Engineer: A glycine just past the end of a helix, its backbone unshielded by any side chain, marks this site on a rhodanese-like domain-containing protein from unclassified Nodosilinea.

The target is: MLGQPAIAASAPALEVSPGLETAVGDFLQHIPRGFYGVRDEAKIKAKVAEGKTLFIDVREPSEYGGGHIPGAINIPLRELAQHLDQVPHDQPVMLYCSTGYRTGIGVMALQLLGYDNVEGYPPSYVGWQQAQQN

The starting binder, a nanobody, is: QVQLAESGGGLVQAGGSLRLSCAASGRTFSLQYLGWFRQAPGKERDFVAGIFLDVDEIYYADSVKGRFTITRDNYKNTLYLQMDSLKPEDTAVYYCKGFYWDSSLRRQRHVWGQGTLVTVSS

Predicted starting complex, target first:
Amino acid sequence: MLGQPAIAASAPALEVSPGLETAVGDFLQHIPRGFYGVRDEAKIKAKVAEGKTLFIDVREPSEYGGGHIPGAINIPLRELAQHLDQVPHDQPVMLYCSTGYRTGIGVMALQLLGYDNVEGYPPSYVGWQQAQQN
Amino acid sequence: QVQLAESGGGLVQAGGSLRLSCAASGRTFSLQYLGWFRQAPGKERDFVAGIFLDVDEIYYADSVKGRFTITRDNYKNTLYLQMDSLKPEDTAVYYCKGFYWDSSLRRQRHVWGQGTLVTVSS
Repeated sequence: MLGQPAIAASAPALEVSPGLETAVGDFLQHIPRGFYGVRDEAKIKAKVAEGKTLFIDVREPSEYGGGHIPGAINIPLRELAQHLDQVPHDQPVMLYCSTGYRTGIGVMALQLLGYDNVEGYPPSYVGWQQAQQN
Repeated sequence: QVQLAESGGGLVQAGGSLRLSCAASGRTFSLQYLGWFRQAPGKERDFVAGIFLDVDEIYYADSVKGRFTITRDNYKNTLYLQMDSLKPEDTAVYYCKGFYWDSSLRRQRHVWGQGTLVTVSS
């Protein structure tokens, strides 16, 4: 009789439908212009000053409350799909986070959902803070 | 809803001064931004100066730095643009712009004033 130690439950594997695999594959083969985002700090400062671009901070509320890009609204990444009513289709939209990681996820998600007006700011809030100190 | 009304435009000689006013009314507590833009004939509206009320930060276009100053009167909900050392190239229609969060629509809303003409003669 083989006694086995209790095995901790592993995380379940993701279920991937053929439709999801196809959509992701198509996106990756045809990455939209704007997905790689805007890294030029002078360009970001101009976009902020002009007030035509909606900045969306995808960080958690406590991070947003500690400081944010002027005029930005907060939609945490984990809640992005539940708040699509706050993301316009007829205005330039720019996502950012702390250092860019969550930004890439959010931009891909919105672009897969048909938002052709969404870009990222990968330097994000850390980059913004550094640019303001120069 | 927020409404903006500009005043203070007029004719002034080069080197002179003028003060523009932008009075905000309505749900002004929701304002995130107030700023000034200008449009010369045949050109796009260009940013001049603005304040982000959520972070209390003021921005100026390079072309007006040192000559134009934003101030505000929170009691009157009014933004001022003090324009000194005016040049003929400052001639334009000056527009006040704001944006605010509309909680009922769950959307950022943008609003413009009607514009006020500033003419700087040489």

Analyst: That is target Gly51, numbering sequentially along each chain rather than by an antibody scheme. The structures and every rise or fall in binding are computed, with no measurement to confirm them.

Engineer: What does mutating the binder's leucine 105 to proline do?

Analyst: Leu105, in CDR3, has no lasting contact with the target. Computed binding goes down sharply, and the variant cannot be placed reliably. Proline restricts the backbone, which may not suit the loop as it stands.

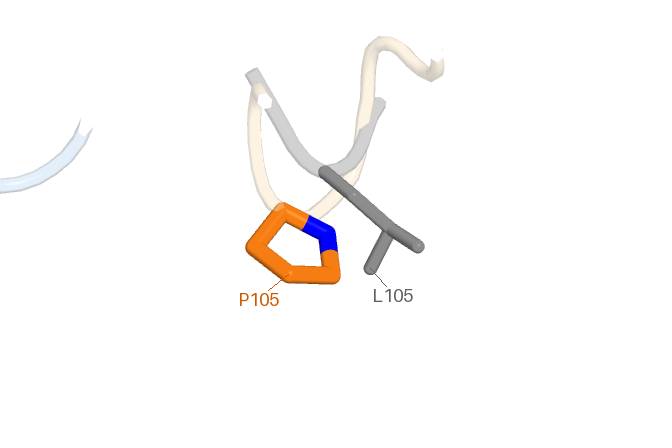
Leucine 105 to proline, old side chain gray and new orange, with no target residue (otherwise blue) near enough to draw. The close-ups each come from a single predicted structure, whose polar contacts are dashed; only those that persist from model to model count as bonds in the text.

Engineer: And tryptophan 101 to phenylalanine?

Analyst: Trp101, also in CDR3, rests against target Ile73 and Gln86. The variant scores below the incumbent, our best design so far, and its placement is uncertain. The smaller ring may cover that patch less well in this loop.

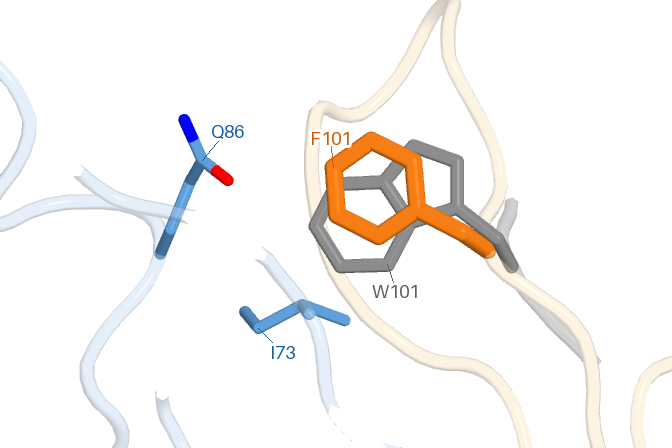
Tryptophan 101 to phenylalanine, with target Ile73 and Gln86.

Engineer: What about arginine 106 to aspartate?

Analyst: In CDR3, Arg106 forms a salt bridge with target Asp85, hydrogen-bonds to His83 and leans on Gln86. The predicted effect is negative. Asp106 touches and hydrogen-bonds to Gln86, but puts a negative charge beside Asp85, probably trading attraction for repulsion.

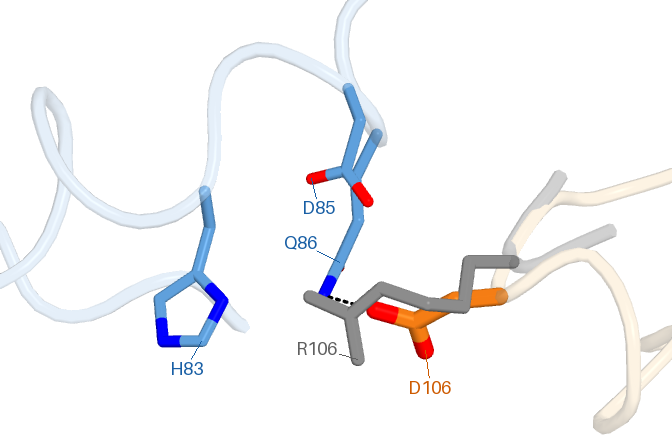
Arginine 106 to aspartate, with target His83, Asp85 and Gln86.

Engineer: Serine 104 to threonine?

Analyst: Ser104 sits in CDR3 without a persistent target contact. Predicted affinity is about the same, so the incumbent stays. Threonine finds no partner either, which may be why its extra methyl group matters little.

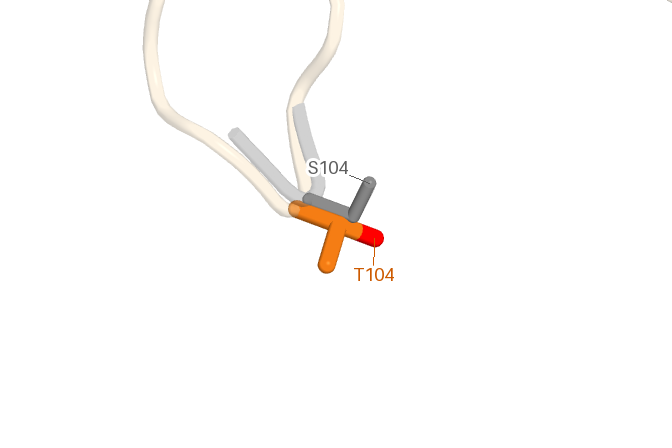
Serine 104 to threonine, with no target residue close enough to draw.

Engineer: How does tyrosine 33 to asparagine fare?

Analyst: Tyr33, in CDR1, hydrogen-bonds to the backbone of target Ala49. Computed binding goes up, and this variant becomes the incumbent. Asn33 makes no stable contact, while the binder's framework Phe37 gains one with target Lys52. The binder may settle differently, though the contacts do not fully explain the gain.

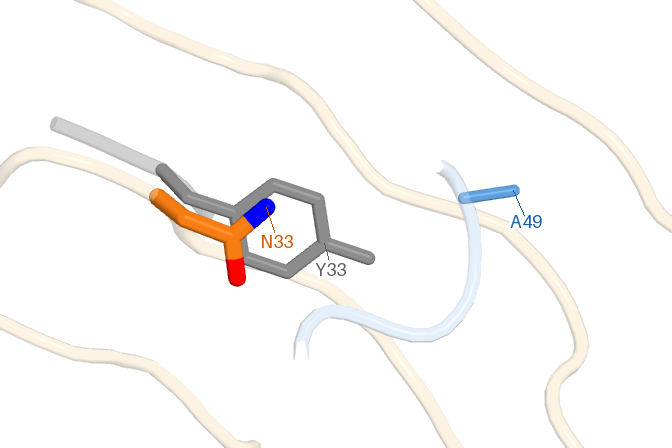
Tyrosine 33 to asparagine, with target Ala49.

Engineer: From there, what about asparagine 33 to tyrosine, serine 104 to threonine and leucine 105 to proline together?

Analyst: None of the three outgoing residues consistently touches the target. The variant scores far below the incumbent and has no dependable bound arrangement. Proline is a suspect, given its earlier result, but the mutations are not separated here.

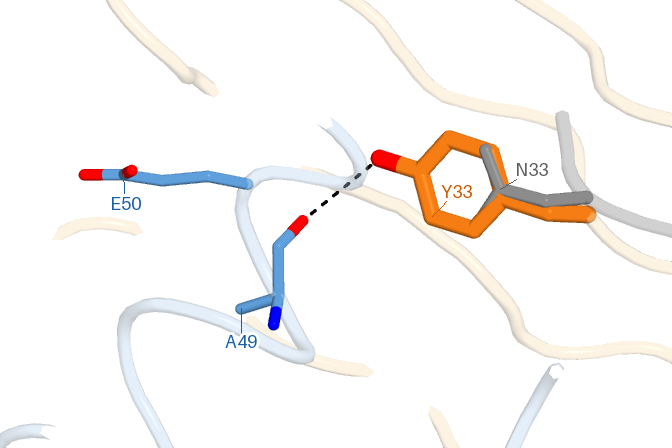
Asparagine 33 to tyrosine, with target Ala49 and Glu50.

Engineer: And tryptophan 101 to phenylalanine with Asn33 in place?

Analyst: Trp101 still lies against target Ile73 and Gln86. Predicted affinity is much lower, and no trustworthy complex emerges. This version of the loop also seems to need the larger ring.

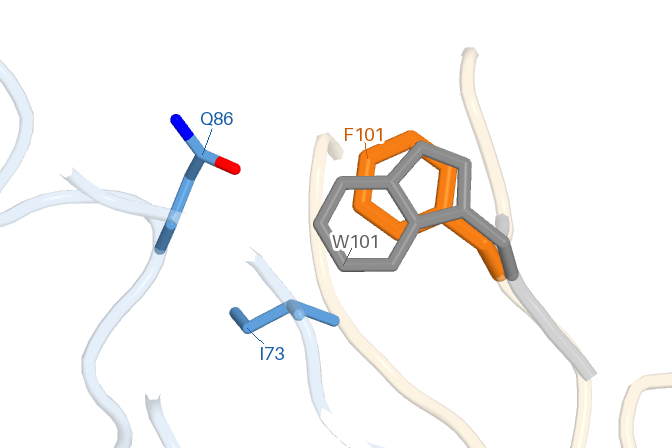
Tryptophan 101 to phenylalanine, overlaid on the earlier design's pose, with target Ile73 and Gln86.

Engineer: Leucine 105 to proline alone, on that same incumbent?

Analyst: Leu105 still has no regular partner on the target. By the model, the variant is far less likely to bind, and its position is unresolved. Whatever proline does to this loop, Asn33 apparently does not offset it.

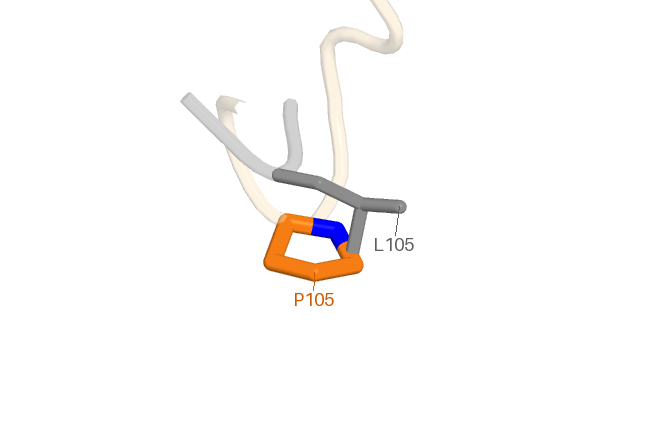
Leucine 105 to proline, overlaid on the earlier pose, with no target residue in drawing range.

Engineer: What happens with glutamine 32 to asparagine?

Analyst: Gln32, in CDR1, only grazes target Gly71. The predicted effect is strongly negative, with no reliable placement. So faint a contact does not explain that; perhaps the longer side chain supports the binder's own loops.

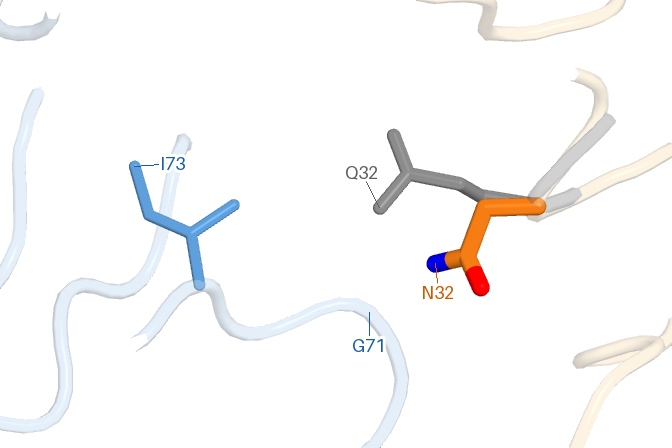
Glutamine 32 to asparagine, overlaid on the earlier pose, with target Gly71 and Ile73.

Engineer: How about combining asparagine 33 to tyrosine, tryptophan 101 to phenylalanine and leucine 105 to proline?

Analyst: Of those, only Trp101 has steady contacts, with target Ile73 and Gln86. Predicted affinity is much higher, and all three mutations carry forward into a new incumbent.

Tyr33 now hydrogen-bonds to the backbone of target Ala49 and Glu50, and lies against both and Gly51. Phe101 meets target Leu54 and Ile73, hydrophobic partners suited to its ring, and Pro105 rests on target Asp85.

Elsewhere, binder Lys97 gains a hydrogen bond to the target's Glu50 backbone, and binder Arg106 reaches Ile73. In exchange, binder Asp54 loses its hydrogen bonds to target His68 and Gly71, binder Phe52 leaves Ala49, and binder Lys65 approaches the like-charged target Lys45.

Engineer: How does that square with the single mutations?

Analyst: Tyr33 restores the original residue, so only Phe101 and Pro105 differ from the start, where each alone lowers computed binding. They appear to depend on each other. Proline may shape CDR3 in a way that fits with phenylalanine but not tryptophan.

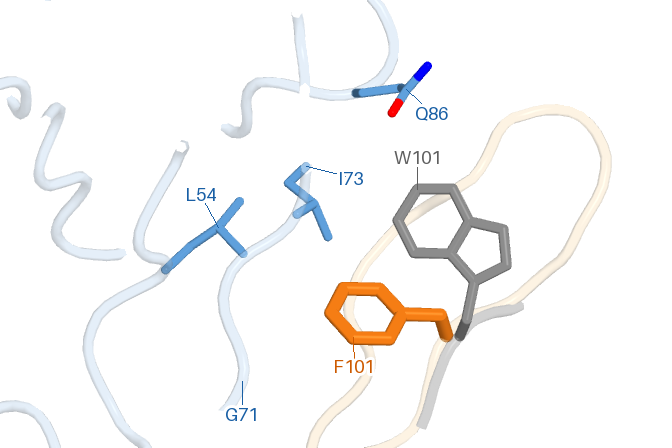
Tryptophan 101 to phenylalanine, with target Leu54, Gly71, Ile73 and Gln86.

Engineer: What does leucine 31 to phenylalanine do?

Analyst: Leu31, in CDR1, makes no sustained target contact. The variant scores about level with the incumbent and is not kept. Phe31 finds no partner either. Binder Lys65 leaves target Lys45, and binder Lys97 loses its bond to target Glu50, changes that might cancel.

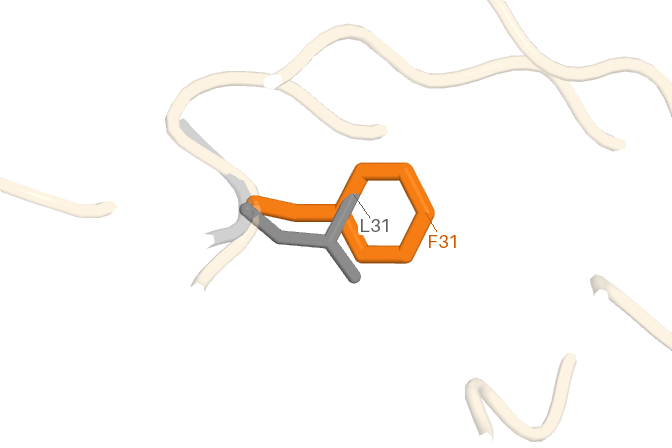
Leucine 31 to phenylalanine, with no target residue near enough to show.

Engineer: Glutamine 108 to isoleucine?

Analyst: Gln108, in CDR3, touches target Leu54 and hydrogen-bonds to Gln91. Computed binding goes down steeply, leaving no credible pose. Isoleucine's side chain cannot make that bond, and its branching may also crowd the loop.

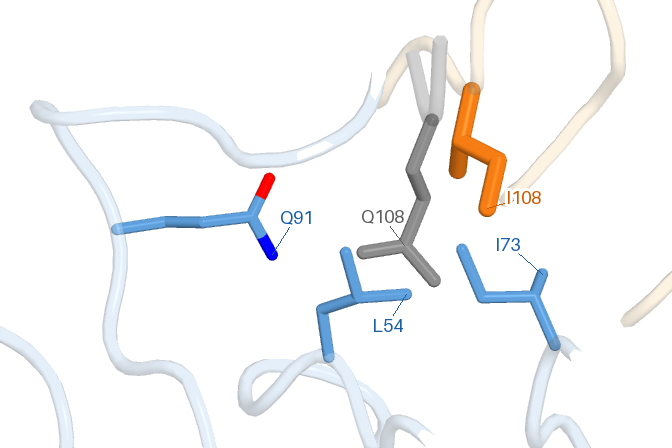
Glutamine 108 to isoleucine, overlaid on the earlier pose, with target Leu54, Ile73 and Gln91.

Engineer: And tyrosine 33 to isoleucine with lysine 97 to aspartate and phenylalanine 101 to isoleucine?

Analyst: Tyr33 and CDR3's Lys97 hydrogen-bond along the target backbone from Ala49 to Gly51, while Phe101 covers target Leu54 and Ile73. The variant scores far below the incumbent, and its contacts cannot be assigned. Losing two rings and a positive charge could all matter, but no single mutation can be blamed.

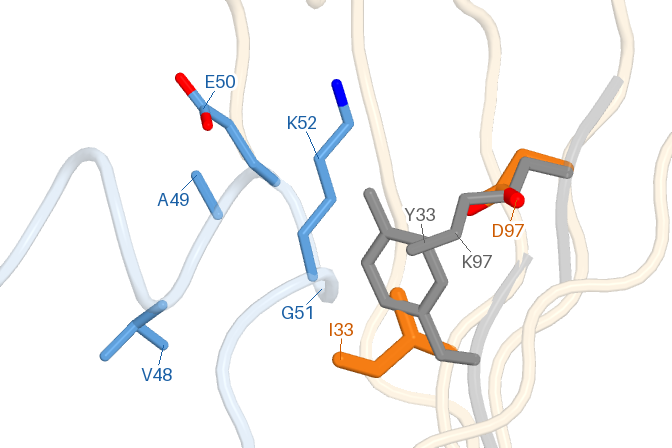
Tyrosine 33 to isoleucine and lysine 97 to aspartate, overlaid on the earlier pose, with target Val48 through Lys52.

Engineer: What about tyrosine 33 to glutamate alone?

Analyst: Tyr33 covers the target's helix end, bonding to the Ala49 and Glu50 backbone. The model makes this variant much less likely to bind, with no settled placement. Since neutral asparagine is favored in an earlier background, charge may be the trouble: glutamate would face backbone carbonyls and acidic Glu50. The lost ring contacts may count too.

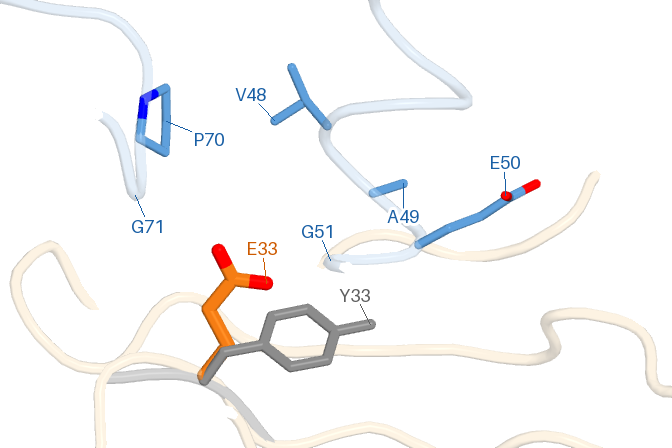
Tyrosine 33 to glutamate, overlaid on the earlier pose, with target Val48 through Gly51, Pro70 and Gly71.

Engineer: And tyrosine 33 to glutamate alongside glutamate 57 to lysine and tyrosine 59 to tryptophan?

Analyst: Tyr33 has those same contacts. In CDR2, Glu57 brushes target Pro70, and Tyr59 lies on target Lys45 and Ala49. Predicted affinity is far lower, and the complex is too uncertain to read. Glu33 alone is enough for a large drop, so the CDR2 mutations show only that they do not rescue it.

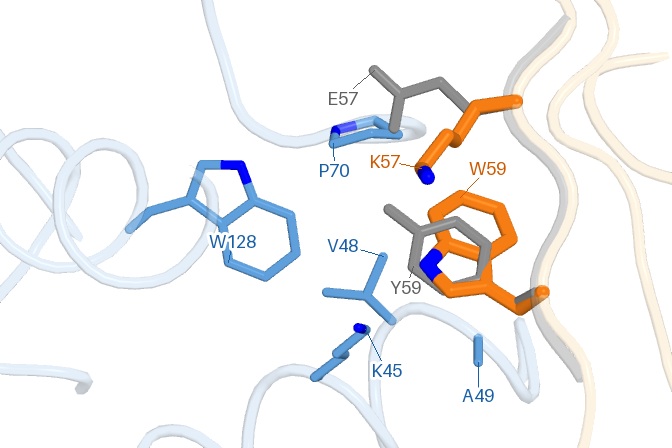
Tyrosine 59 to tryptophan and glutamate 57 to lysine, overlaid on the earlier pose, with target Lys45, Val48, Ala49, Pro70 and Trp128.

Engineer: Which design comes out best overall?

Analyst: The starting nanobody with tryptophan 101 to phenylalanine and leucine 105 to proline. It scores far above the start, with a confidently predicted interface.

Its sequence is: QVQLAESGGGLVQAGGSLRLSCAASGRTFSLQYLGWFRQAPGKERDFVAGIFLDVDEIYYADSVKGRFTITRDNYKNTLYLQMDSLKPEDTAVYYCKGFYFDSSPRRQRHVWGQGTLVTVSS

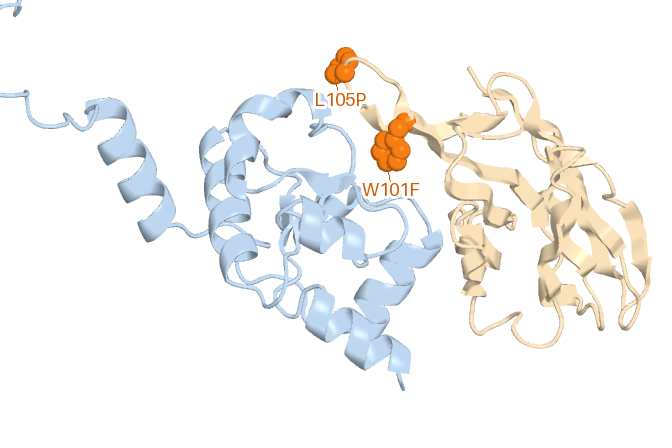
The final complex, target pale blue and binder pale orange, with side chains that differ from the start as orange spheres.

Engineer: So what does this target want from a binder?

Analyst: The predictions favor hydrogen-bond donors, binder Tyr33 and Lys97, against the target backbone from Ala49 to Gly51. Aromatic binder residues Phe37, Phe47, Phe52, Tyr59 and Phe99 surround that helix end, though none is varied alone.

In CDR3, they favor Phe101 and Pro105 as a pair, the ring on target Leu54 and Ile73 and the proline on Asp85. Binder Arg106 and Arg107 lie by target Gln86, next to that acidic residue, while polar Gln108 and His110 hydrogen-bond to target Gln91.

They disfavor negative charge at binder positions 33 and 106, isoleucine at 108, shortening Gln32, and introducing either Phe101 or Pro105 without the other.